The target is a DUF3168 domain-containing protein from Microbacteriaceae.

Target sequence: MRQHTAWLVATIQEIPALATKTFVTVAKYPAPSADVKVLPPYVVIHPTAGADKSDRLDGPAVTQSPRFVVHAVGLNADQAAWAAEAIKDQLLINGRGVIPEIPGERPGQVWYTSPLPIQLDTDVSPALCYHVAECGFSSDPA

Starting binder sequence: HSRRDRRDLRFLESMFRDFEAAMREAEEAGEGESEEARERARALYENFLFFAEVFIKSTDDPEMREKFMELRKKAEKLWKKLQ

Folding the sequences together gives this model.
């Protein structure tokens, strides 16, 4: 859902060092700066196919369960880990997920998991490190 | 010192080491490789300064701010050696 993705982007962008380094799908600045290389650390958010599960035609609104894969990218593992921890601290306070602010909805707490060790992407030169997190929340109609 | 400030300082120190290594590479580069090595060092310097400035502005701990400012000063000094 676009408003769910927008909330997550805005929330991560509240981290001052990531305000201009948080992207959806691809790490690319908007025009006219699309040719400017994005230097790590930076963040890429991938909304999943299940982020908006509503299949309403004319029916009542249903609970939505948006889900995201979040890549924290670094020139090395330390940079990736820094960005990953900054994101985690933004989404979890004392281990408890924040409650998103989505107009017209009643979201539950964000869940967050980091199922993988830091990965190496050797398909680029120089190789990059990235941390994979998954997060999401349920959101009921208001 | 807060946990966030300690994390940010460790990160900035790591970025400084990456910049320092790039500066050594630029100083040691042969004539054919010098422009690329200098461009890499410049990119890392500018990126380092960006994060340093953000941390200096965002911390509320004067001792941590001074530590961030000292790293910025060291980076500025090191960059001048290539100028």
């Amino acid at each position: 859902m676009r408003q769910h993705t927008a909330w997550l982007v805005a929330t991560i962008q509240e981290i001052p060092a990531l305000a201009t380094k948080t992207f959806v799908t691809v790490a690319k600045y908007p025009a006219p700066s699309a040719d400017v290389k994005v230097l790590p650390p930076y963040v890429v958010i991938h909304p999943t196919a299940g982020a908006d599960k509503s299949d309403r035609l004319d029916g009542p609104a249903v609970t939505q369960s948006p889900r995201f894969v979040v890549h924290a990218v670094g020139l090395n593992a330390d940079q990736a880990a820094w960005a990953a921890e900054a994101i985690k601290d933004q989404l979890l306070i004392n281990g408890r997920g924040v409650i998103p602010e989505i107009p017209g909805e009643r979201p539950g707490q964000v869940w967050y998991t980091s199922p993988l060790p830091i990965q190496l992407d050797t398909d680029v030169s120089p190789a990059l490190c990235y941390h994979v997190a998954e997060c999401g929340f349920s959101s009921d109609p208001a | 010192h807060s946990r966030r400030d300690r994390r940010d300082l460790r990160f900035l120190e790591s970025m400084f080491r990456d910049f320092e290594a790039a500066m050594r590479e630029a100083e040691e580069a042969g004539e054919g490789e010098s422009e690329e090595a200098r461009e890499r060092a410049r990119a890392l310097y500018e990126n380092f300064l960006f994060f340093a400035e953000v941390f200096i502005k965002s911390t509320d701990d004067p001792e941590m701010r001074e530590k961030f400012m000292e790293l910025r000063k060291k980076a500025e000094k090191l960059w001048k050696k290539l100028q």

All structures and effects on binding described here are predicted by computer, and none is measured.

The first candidate is Asp8Glu/Phe55Trp. The binder's Asp8, on helix 1, hydrogen-bonds to the target's Trp82, and Phe55, on helix 2, rests against the same residue. Adding these edits should make binding much weaker. The candidate cannot be placed reliably on the target. Both side chains grow, so crowding around Trp82 is plausible, but either edit could be responsible.

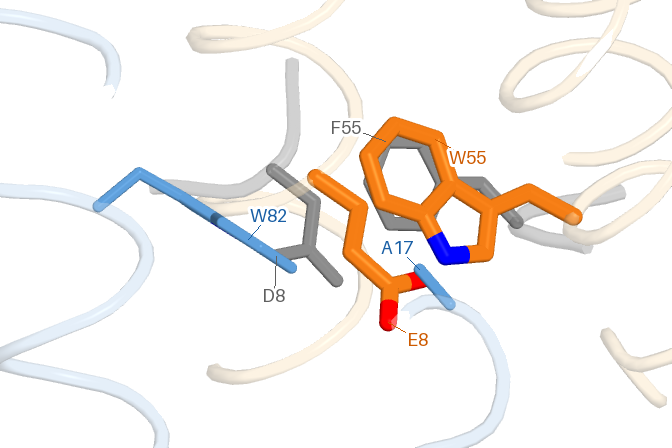
Asp8Glu/Phe55Trp beside target Ala17 and Trp82, with old side chains in gray, new ones in orange and target residues in blue. Each close-up shows one of several predicted models, with close polar atoms joined by dashes; a bond that most other predictions lack is treated as absent in the text.

Phe51Ile replaces a helix 2 ring that lies among the target's Ala17, Lys21, Pro41 and Trp82. When it is introduced into the template, the best design so far, predicted binding is greatly weakened. Ile51 only grazes Ala17, and the binder's Phe50 loses touch with target Lys21. Isoleucine is hydrophobic too, but its short, branched shape probably cannot span the space that the ring fills.

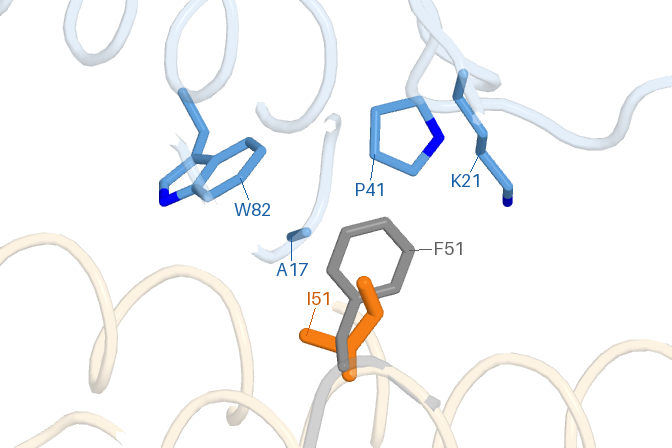
Phe51Ile with target Ala17, Lys21, Pro41 and Trp82.

Asp18Tyr/Asn47Met alters two polar contacts. Asp18, on helix 1, hydrogen-bonds to target Asn76, while Asn47, on helix 2, touches target Leu39 and hydrogen-bonds to the backbone of Pro40. Once these edits are made, the modelled interaction is undermined. The binder shifts, with Tyr18 bonding to target Asp78 and Met47 meeting Leu75. Its Arg4 and Arg10 find polar partners, but Phe11 leaves target Pro41, and Phe50 and Phe51 leave Lys21. The new contacts apparently do not make up for the original seating.

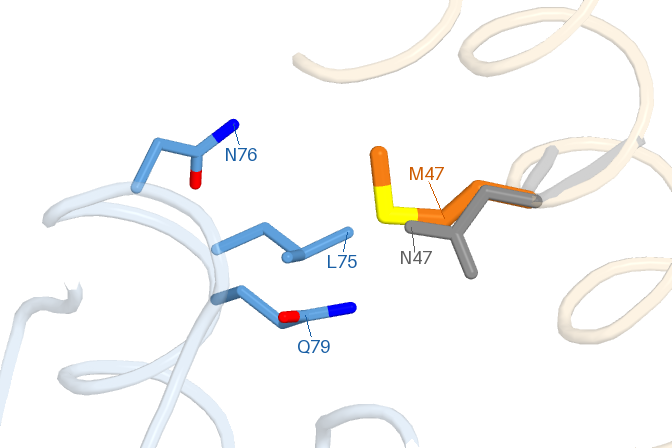
Asn47Met near target Leu75, Asn76 and Gln79, with the old binder laid onto the new pose.

In Arg4Gln/Arg7Ile/Leu44Phe, the most connected of the old residues is Arg7, which lies along the target's Trp82, Glu85 and Ala86 and forms a salt bridge with Asp89. Arg4 just brushes target Gln90, and Leu44 brushes Leu75. These edits should make binding far weaker. Phe44 settles against Leu75 and polar contacts appear elsewhere, but Gln4 hardly reaches Asp89 and Ile7 hardly reaches Trp82. Losing arginine's reach and charge at position 7 is a likely cause, though that edit is not isolated.

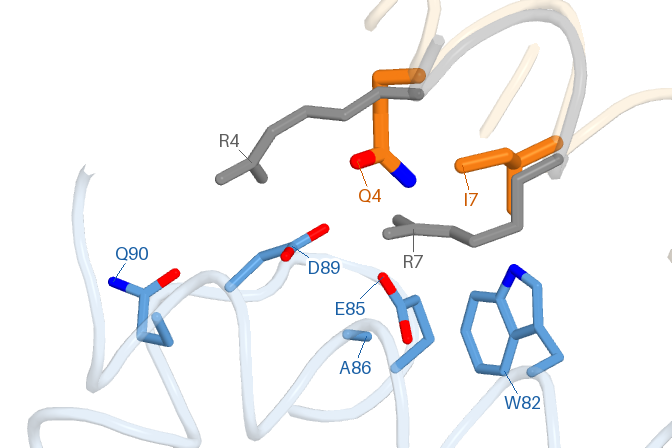
Arg4Gln and Arg7Ile with target Trp82, Glu85, Ala86, Asp89 and Gln90.

Arg4Lys/Phe50Val changes the arginine that brushes target Gln90 and the helix 2 ring that covers target Ala17 and Lys21. With the pair in the template, predicted binding falls sharply. Neither new residue holds a lasting contact, and the binder's Arg7 slips off target Ala86. Valine may simply be too short to reach the target from position 50.

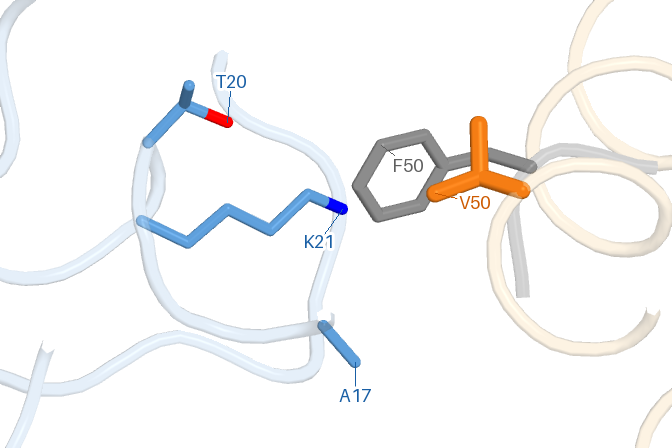
Phe50Val with target Ala17, Thr20 and Lys21.

Phe50His exchanges that same ring, over target Ala17 and Lys21, for a smaller, polar one. Once it is made, the computed interaction is strengthened. His50 hydrogen-bonds to the backbone of Ala17, although the binder's Arg7 again leaves target Ala86. Histidine keeps a flat ring and adds a bonding group that phenylalanine and valine lack, which seems to suit this exposed backbone. This candidate becomes the template.

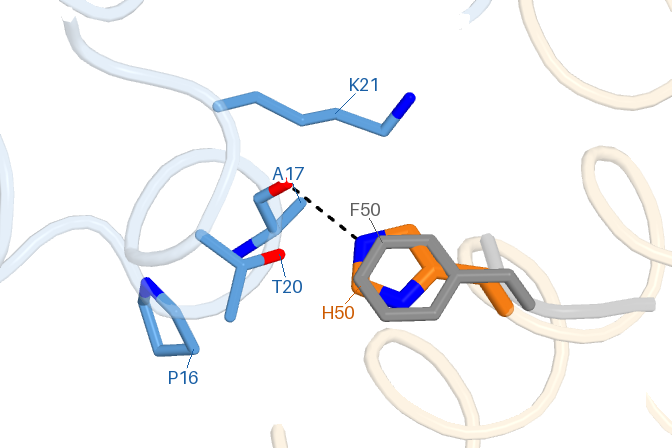
Phe50His with target Pro16, Ala17, Thr20 and Lys21.

His1Ser/Phe16Leu/Val54Thr involves just one contact residue, Val54 on helix 2, which sits against target Pro16 and Ala17. His1, at the chain's tip, and Phe16, on helix 1, have no stable partner on the target. Adding the three edits should make binding tighter. Thr54, similar in shape to valine, keeps the same partners, and Ser1 and Leu16 stay out of contact. These contacts do not explain the gain, and all three edits are carried forward together.

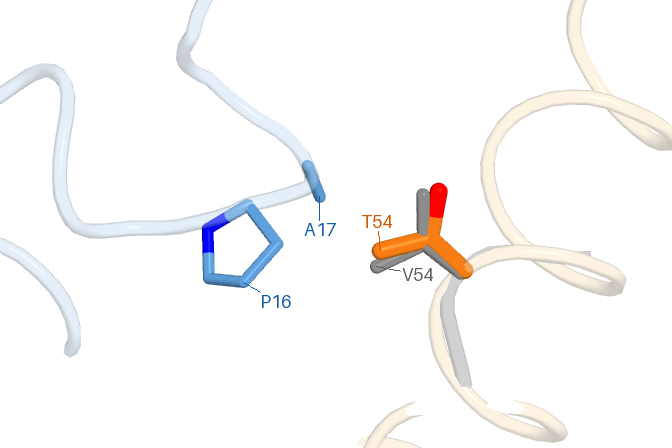
Val54Thr with target Pro16 and Ala17.

Arg3Phe/Arg4Met/Asn47Leu makes three polar positions hydrophobic. In the current template, Arg3 and Arg4 both form salt bridges with target Asp89, and Asn47 bonds to target Lys21 as well as keeping its Leu39 and Pro40 contacts. When these edits are introduced, predicted binding is much weakened. Phe3 has no regular partner, Met4 skims Asp89, and His50 no longer rests on target Ala17. Leu47 touches Leu39 and Pro40, but its side chain cannot hydrogen-bond. The loss of polar pairing at either site could account for the drop.

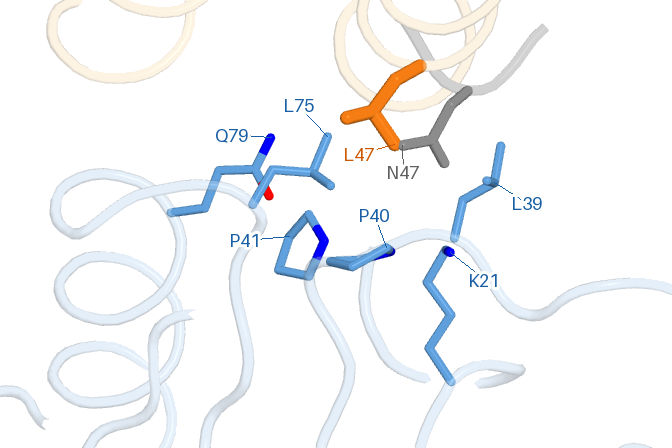
Asn47Leu with target Lys21, Leu39, Pro40, Pro41, Leu75 and Gln79.

Asp8Trp/Asn47Phe/Thr54Met enlarges three residues: Asp8, bonded to target Trp82; Asn47, bonded to target Lys21 and Pro40; and Thr54, against target Pro16 and Ala17. Once they are changed, the modelled interaction is severely undermined. No dependable binding arrangement emerges. Added bulk and lost hydrogen bonds are both reasonable explanations.

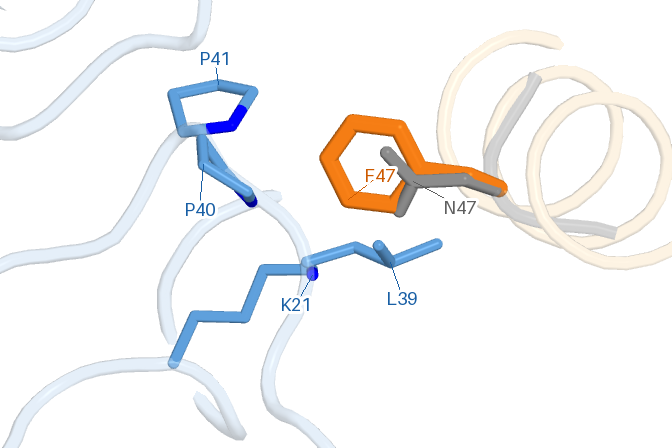
Asn47Phe near target Lys21, Leu39, Pro40 and Pro41, with the variant laid onto the earlier design's pose.

Asn47Val/Phe51Ile puts branched side chains in place of the asparagine at the target's Leu39–Pro40 loop and the ring between target Ala17, Lys21, Pro41 and Trp82. The pair should make binding much weaker. Val47 retains only Leu39, Ile51 makes glancing contact with Ala17 and Pro41, and the binder's His50 detaches from Ala17. Phe51Ile is already costly alone, so this says little about valine itself.

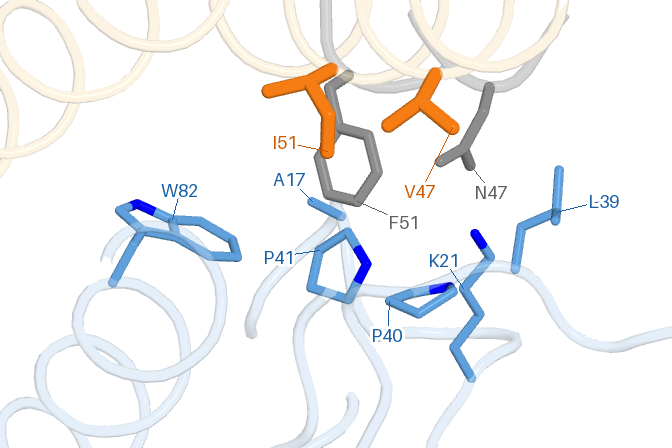
Asn47Val/Phe51Ile with target Ala17, Lys21, Leu39, Pro40, Pro41 and Trp82.

Arg3Val/Phe11Tyr/Met15Ile lies wholly on helix 1. Arg3 pairs with target Asp89, Phe11 nestles among target Pro41, Gln79 and Trp82, and Met15 lightly touches Gln79. When the three edits enter the template, predicted binding is greatly reduced, and the binder's position becomes uncertain. Tyrosine's extra hydroxyl may not fit at position 11, but the other edits cannot be excluded.

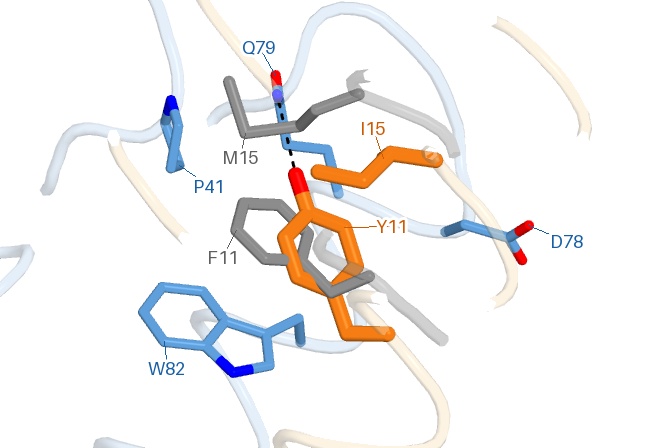
Phe11Tyr and Met15Ile with target Pro41, Asp78, Gln79 and Trp82.

Arg3Pro/Met64Ala/Glu66Arg replaces the same Arg3, partner of target Asp89, and two helix 3 residues that do not engage the target. Once these edits are made, the computed interaction is essentially preserved, and the template stays as it is. None of the new residues holds a contact, and the binder's Arg4 also loses its salt bridge to Asp89. Both bridges therefore look dispensable, perhaps because Arg7 serves the same aspartate.

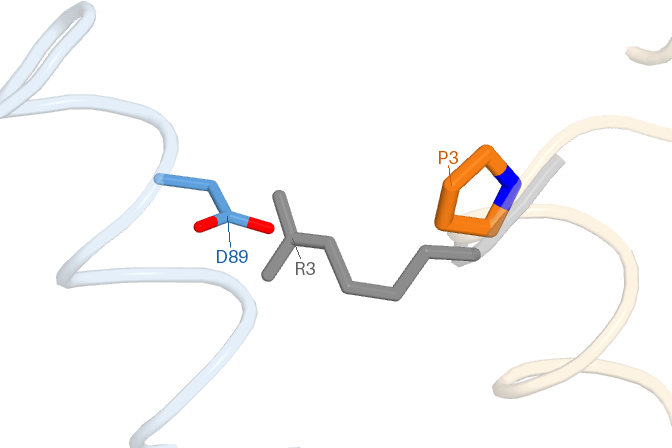
Arg3Pro with target Asp89.

Asp8Ile/Phe11Ala/Phe51Glu changes three binder residues around target Trp82: Asp8 bonds to it, and both phenylalanines lie against it and Pro41. Adding these edits should weaken binding drastically. The prediction finds no credible placement for the binder. Removing two rings and a hydrogen bond, while putting a charge on a largely nonpolar patch, probably dismantles the center of the interface.

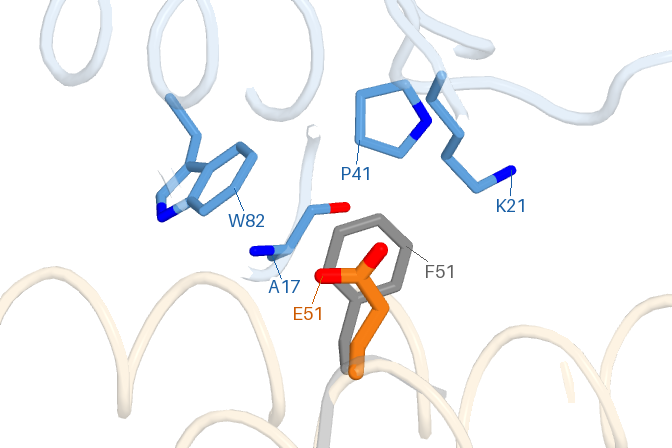
Phe51Glu near target Ala17, Lys21, Pro41 and Trp82, with the variant laid onto the earlier design's pose.

Arg4Lys now comes alone, at a residue that leans on target Asp89 and pairs with its charge. When it is introduced, predicted binding is left essentially unchanged, and the edit is not kept. Lys4 makes no persistent contact, again suggesting that this bridge matters little. It also points to valine as the problem in Arg4Lys/Phe50Val, although the template there is different.

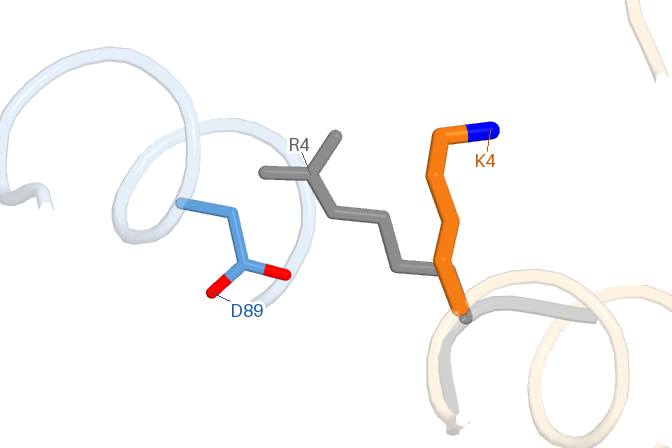
Arg4Lys with target Asp89.

Asn47Gln/Phe51Ile lengthens the amide bonded to target Lys21 and Pro40 and removes the ring that reaches target Ala17, Lys21, Pro41 and Trp82. Once the pair is in place, the modelled interaction is badly undermined. Gln47 keeps Leu39 and the Pro40 bond and trades Lys21 for target Gln79, but Ile51 holds only Pro41, and His50 comes off Ala17. New polar contacts on helix 1 evidently cannot compensate for what is probably the missing ring.

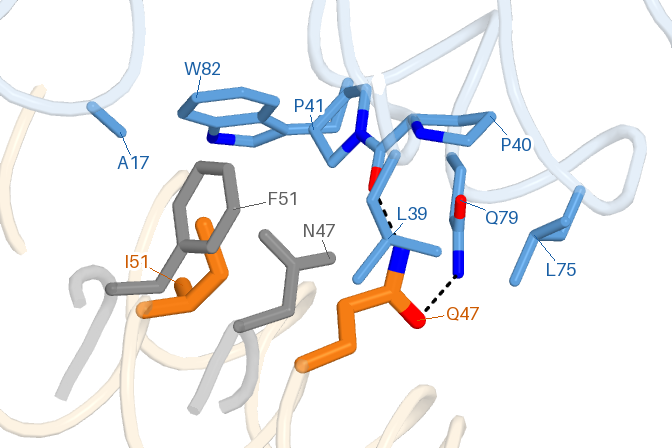
Asn47Gln/Phe51Ile with target Ala17, Leu39, Pro40, Pro41, Leu75, Gln79 and Trp82.

Phe11Leu/Asp18Asn changes the helix 1 ring among target Pro41, Gln79 and Trp82, and an aspartate that now only skims target Asn76 and Gln79. Adding these edits should make binding tighter. Leu11 keeps all three partners, while Asn18 meets target Leu75 and hydrogen-bonds to Gln79. The binder's Ser14 gains bonds to Asn76 and Gln79, and Met15 reaches Pro41, though Arg3 lets go of Asp89. A smaller residue at 11 and a neutral one at 18 may let the helix sit closer, but their shares cannot be separated. Both join the template.

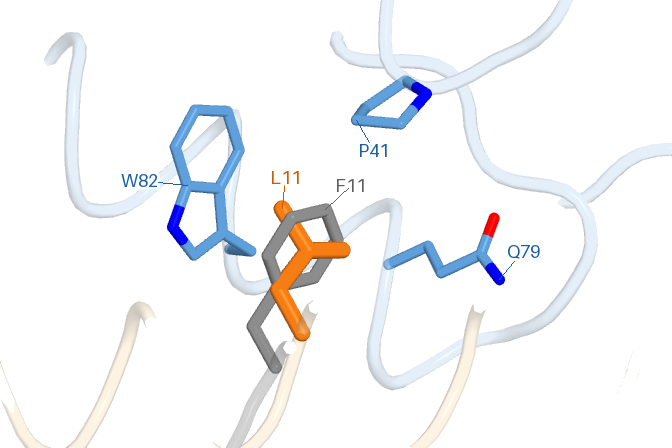
Phe11Leu with target Pro41, Gln79 and Trp82.

Leu11Ile/Phe51Met swaps two hydrophobic residues that share target Pro41 and Trp82, with Leu11 also touching Gln79 and Phe51 touching Ala17 and Lys21. When the pair is introduced, predicted binding is weakened. Ile11 trades Pro41 for target Asp78, and Met51 keeps every partner except Lys21. Ser14 loses both hydrogen bonds, and Asn18 leaves target Leu75. Shape seems to matter here beyond hydrophobicity, though either edit could be the cause.

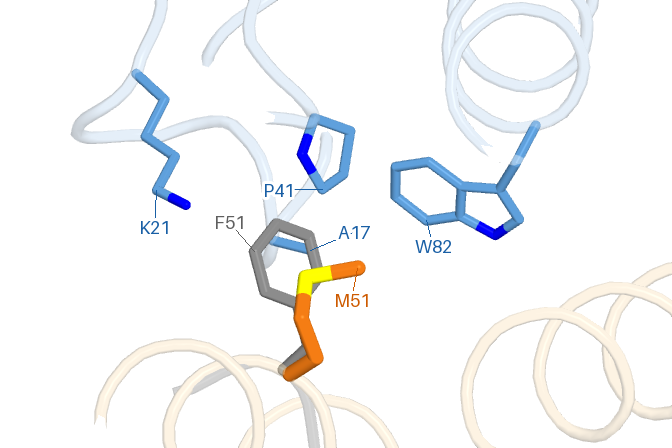
Phe51Met with target Ala17, Lys21, Pro41 and Trp82.

Leu11Pro/Met15Pro replaces two residues a turn apart on helix 1, both in contact with target Pro41. Once these edits are made, the computed interaction deteriorates sharply, and the binder has no well-defined place on the target. Proline cannot donate a backbone hydrogen bond, so two in mid-helix probably distort the binding face.

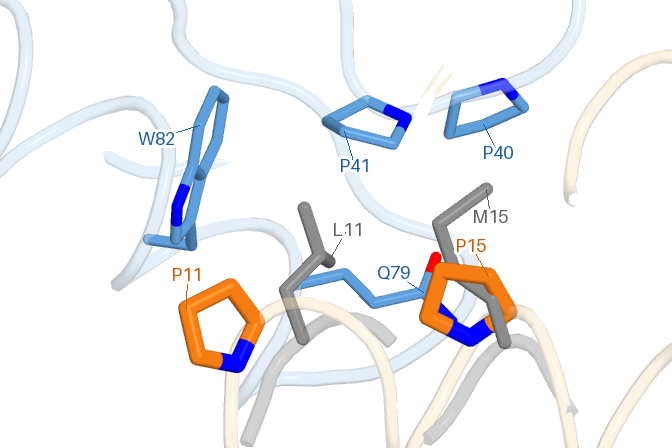
Leu11Pro/Met15Pro near target Pro40, Pro41, Gln79 and Trp82, with the variant laid onto the earlier design's pose.

The best design overall carries His1Ser/Phe11Leu/Phe16Leu/Asp18Asn/Phe50His/Val54Thr. It is predicted to bind far better than the starting binder, with a confidently modelled interface.

Final binder sequence: SSRRDRRDLRLLESMLRNFEAAMREAEEAGEGESEEARERARALYENFLHFAETFIKSTDDPEMREKFMELRKKAEKLWKKLQ

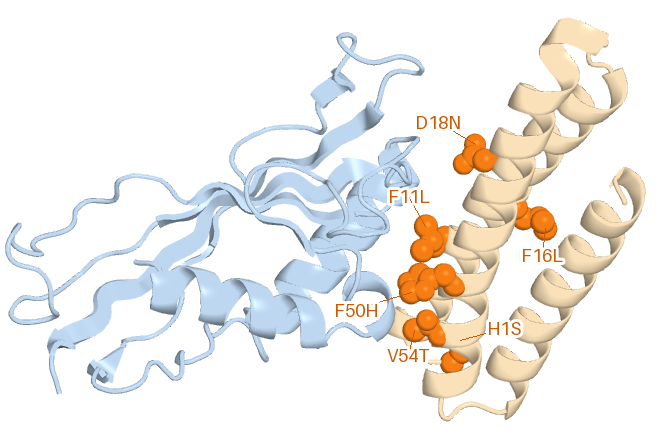
The final complex, with the target in pale blue, the binder in pale orange and side chains that differ from the start as orange spheres.

The predictions favor a binder that covers the target's Pro41 and Trp82 with well-fitted hydrophobic side chains: phenylalanine at 51 and leucine at 11, supported by Met15 and Phe55. Around that center they favor polar groups with specific partners. Histidine at 50, the one gain traced to a single edit, bonds to the backbone of target Ala17, with the compact Thr54 alongside. Asn47 serves target Lys21 and the Pro40 backbone, while Ser14 and Asn18 serve the Asn76 and Gln79 region. Asp8 bonds to target Trp82, and the long, positive Arg7 pairs with Asp89. Asp8, Arg7 and Asn47 look worth keeping, although the evidence comes only from combined edits.

The binder's positions 3 and 4 appear tolerant, and their salt bridges optional. The clearest thing to avoid is isoleucine at 51. With less certainty, the predictions also disfavor valine at 50, hydrophobic replacements for Asn47, extra bulk beside the target's Trp82, and prolines in the middle of helix 1.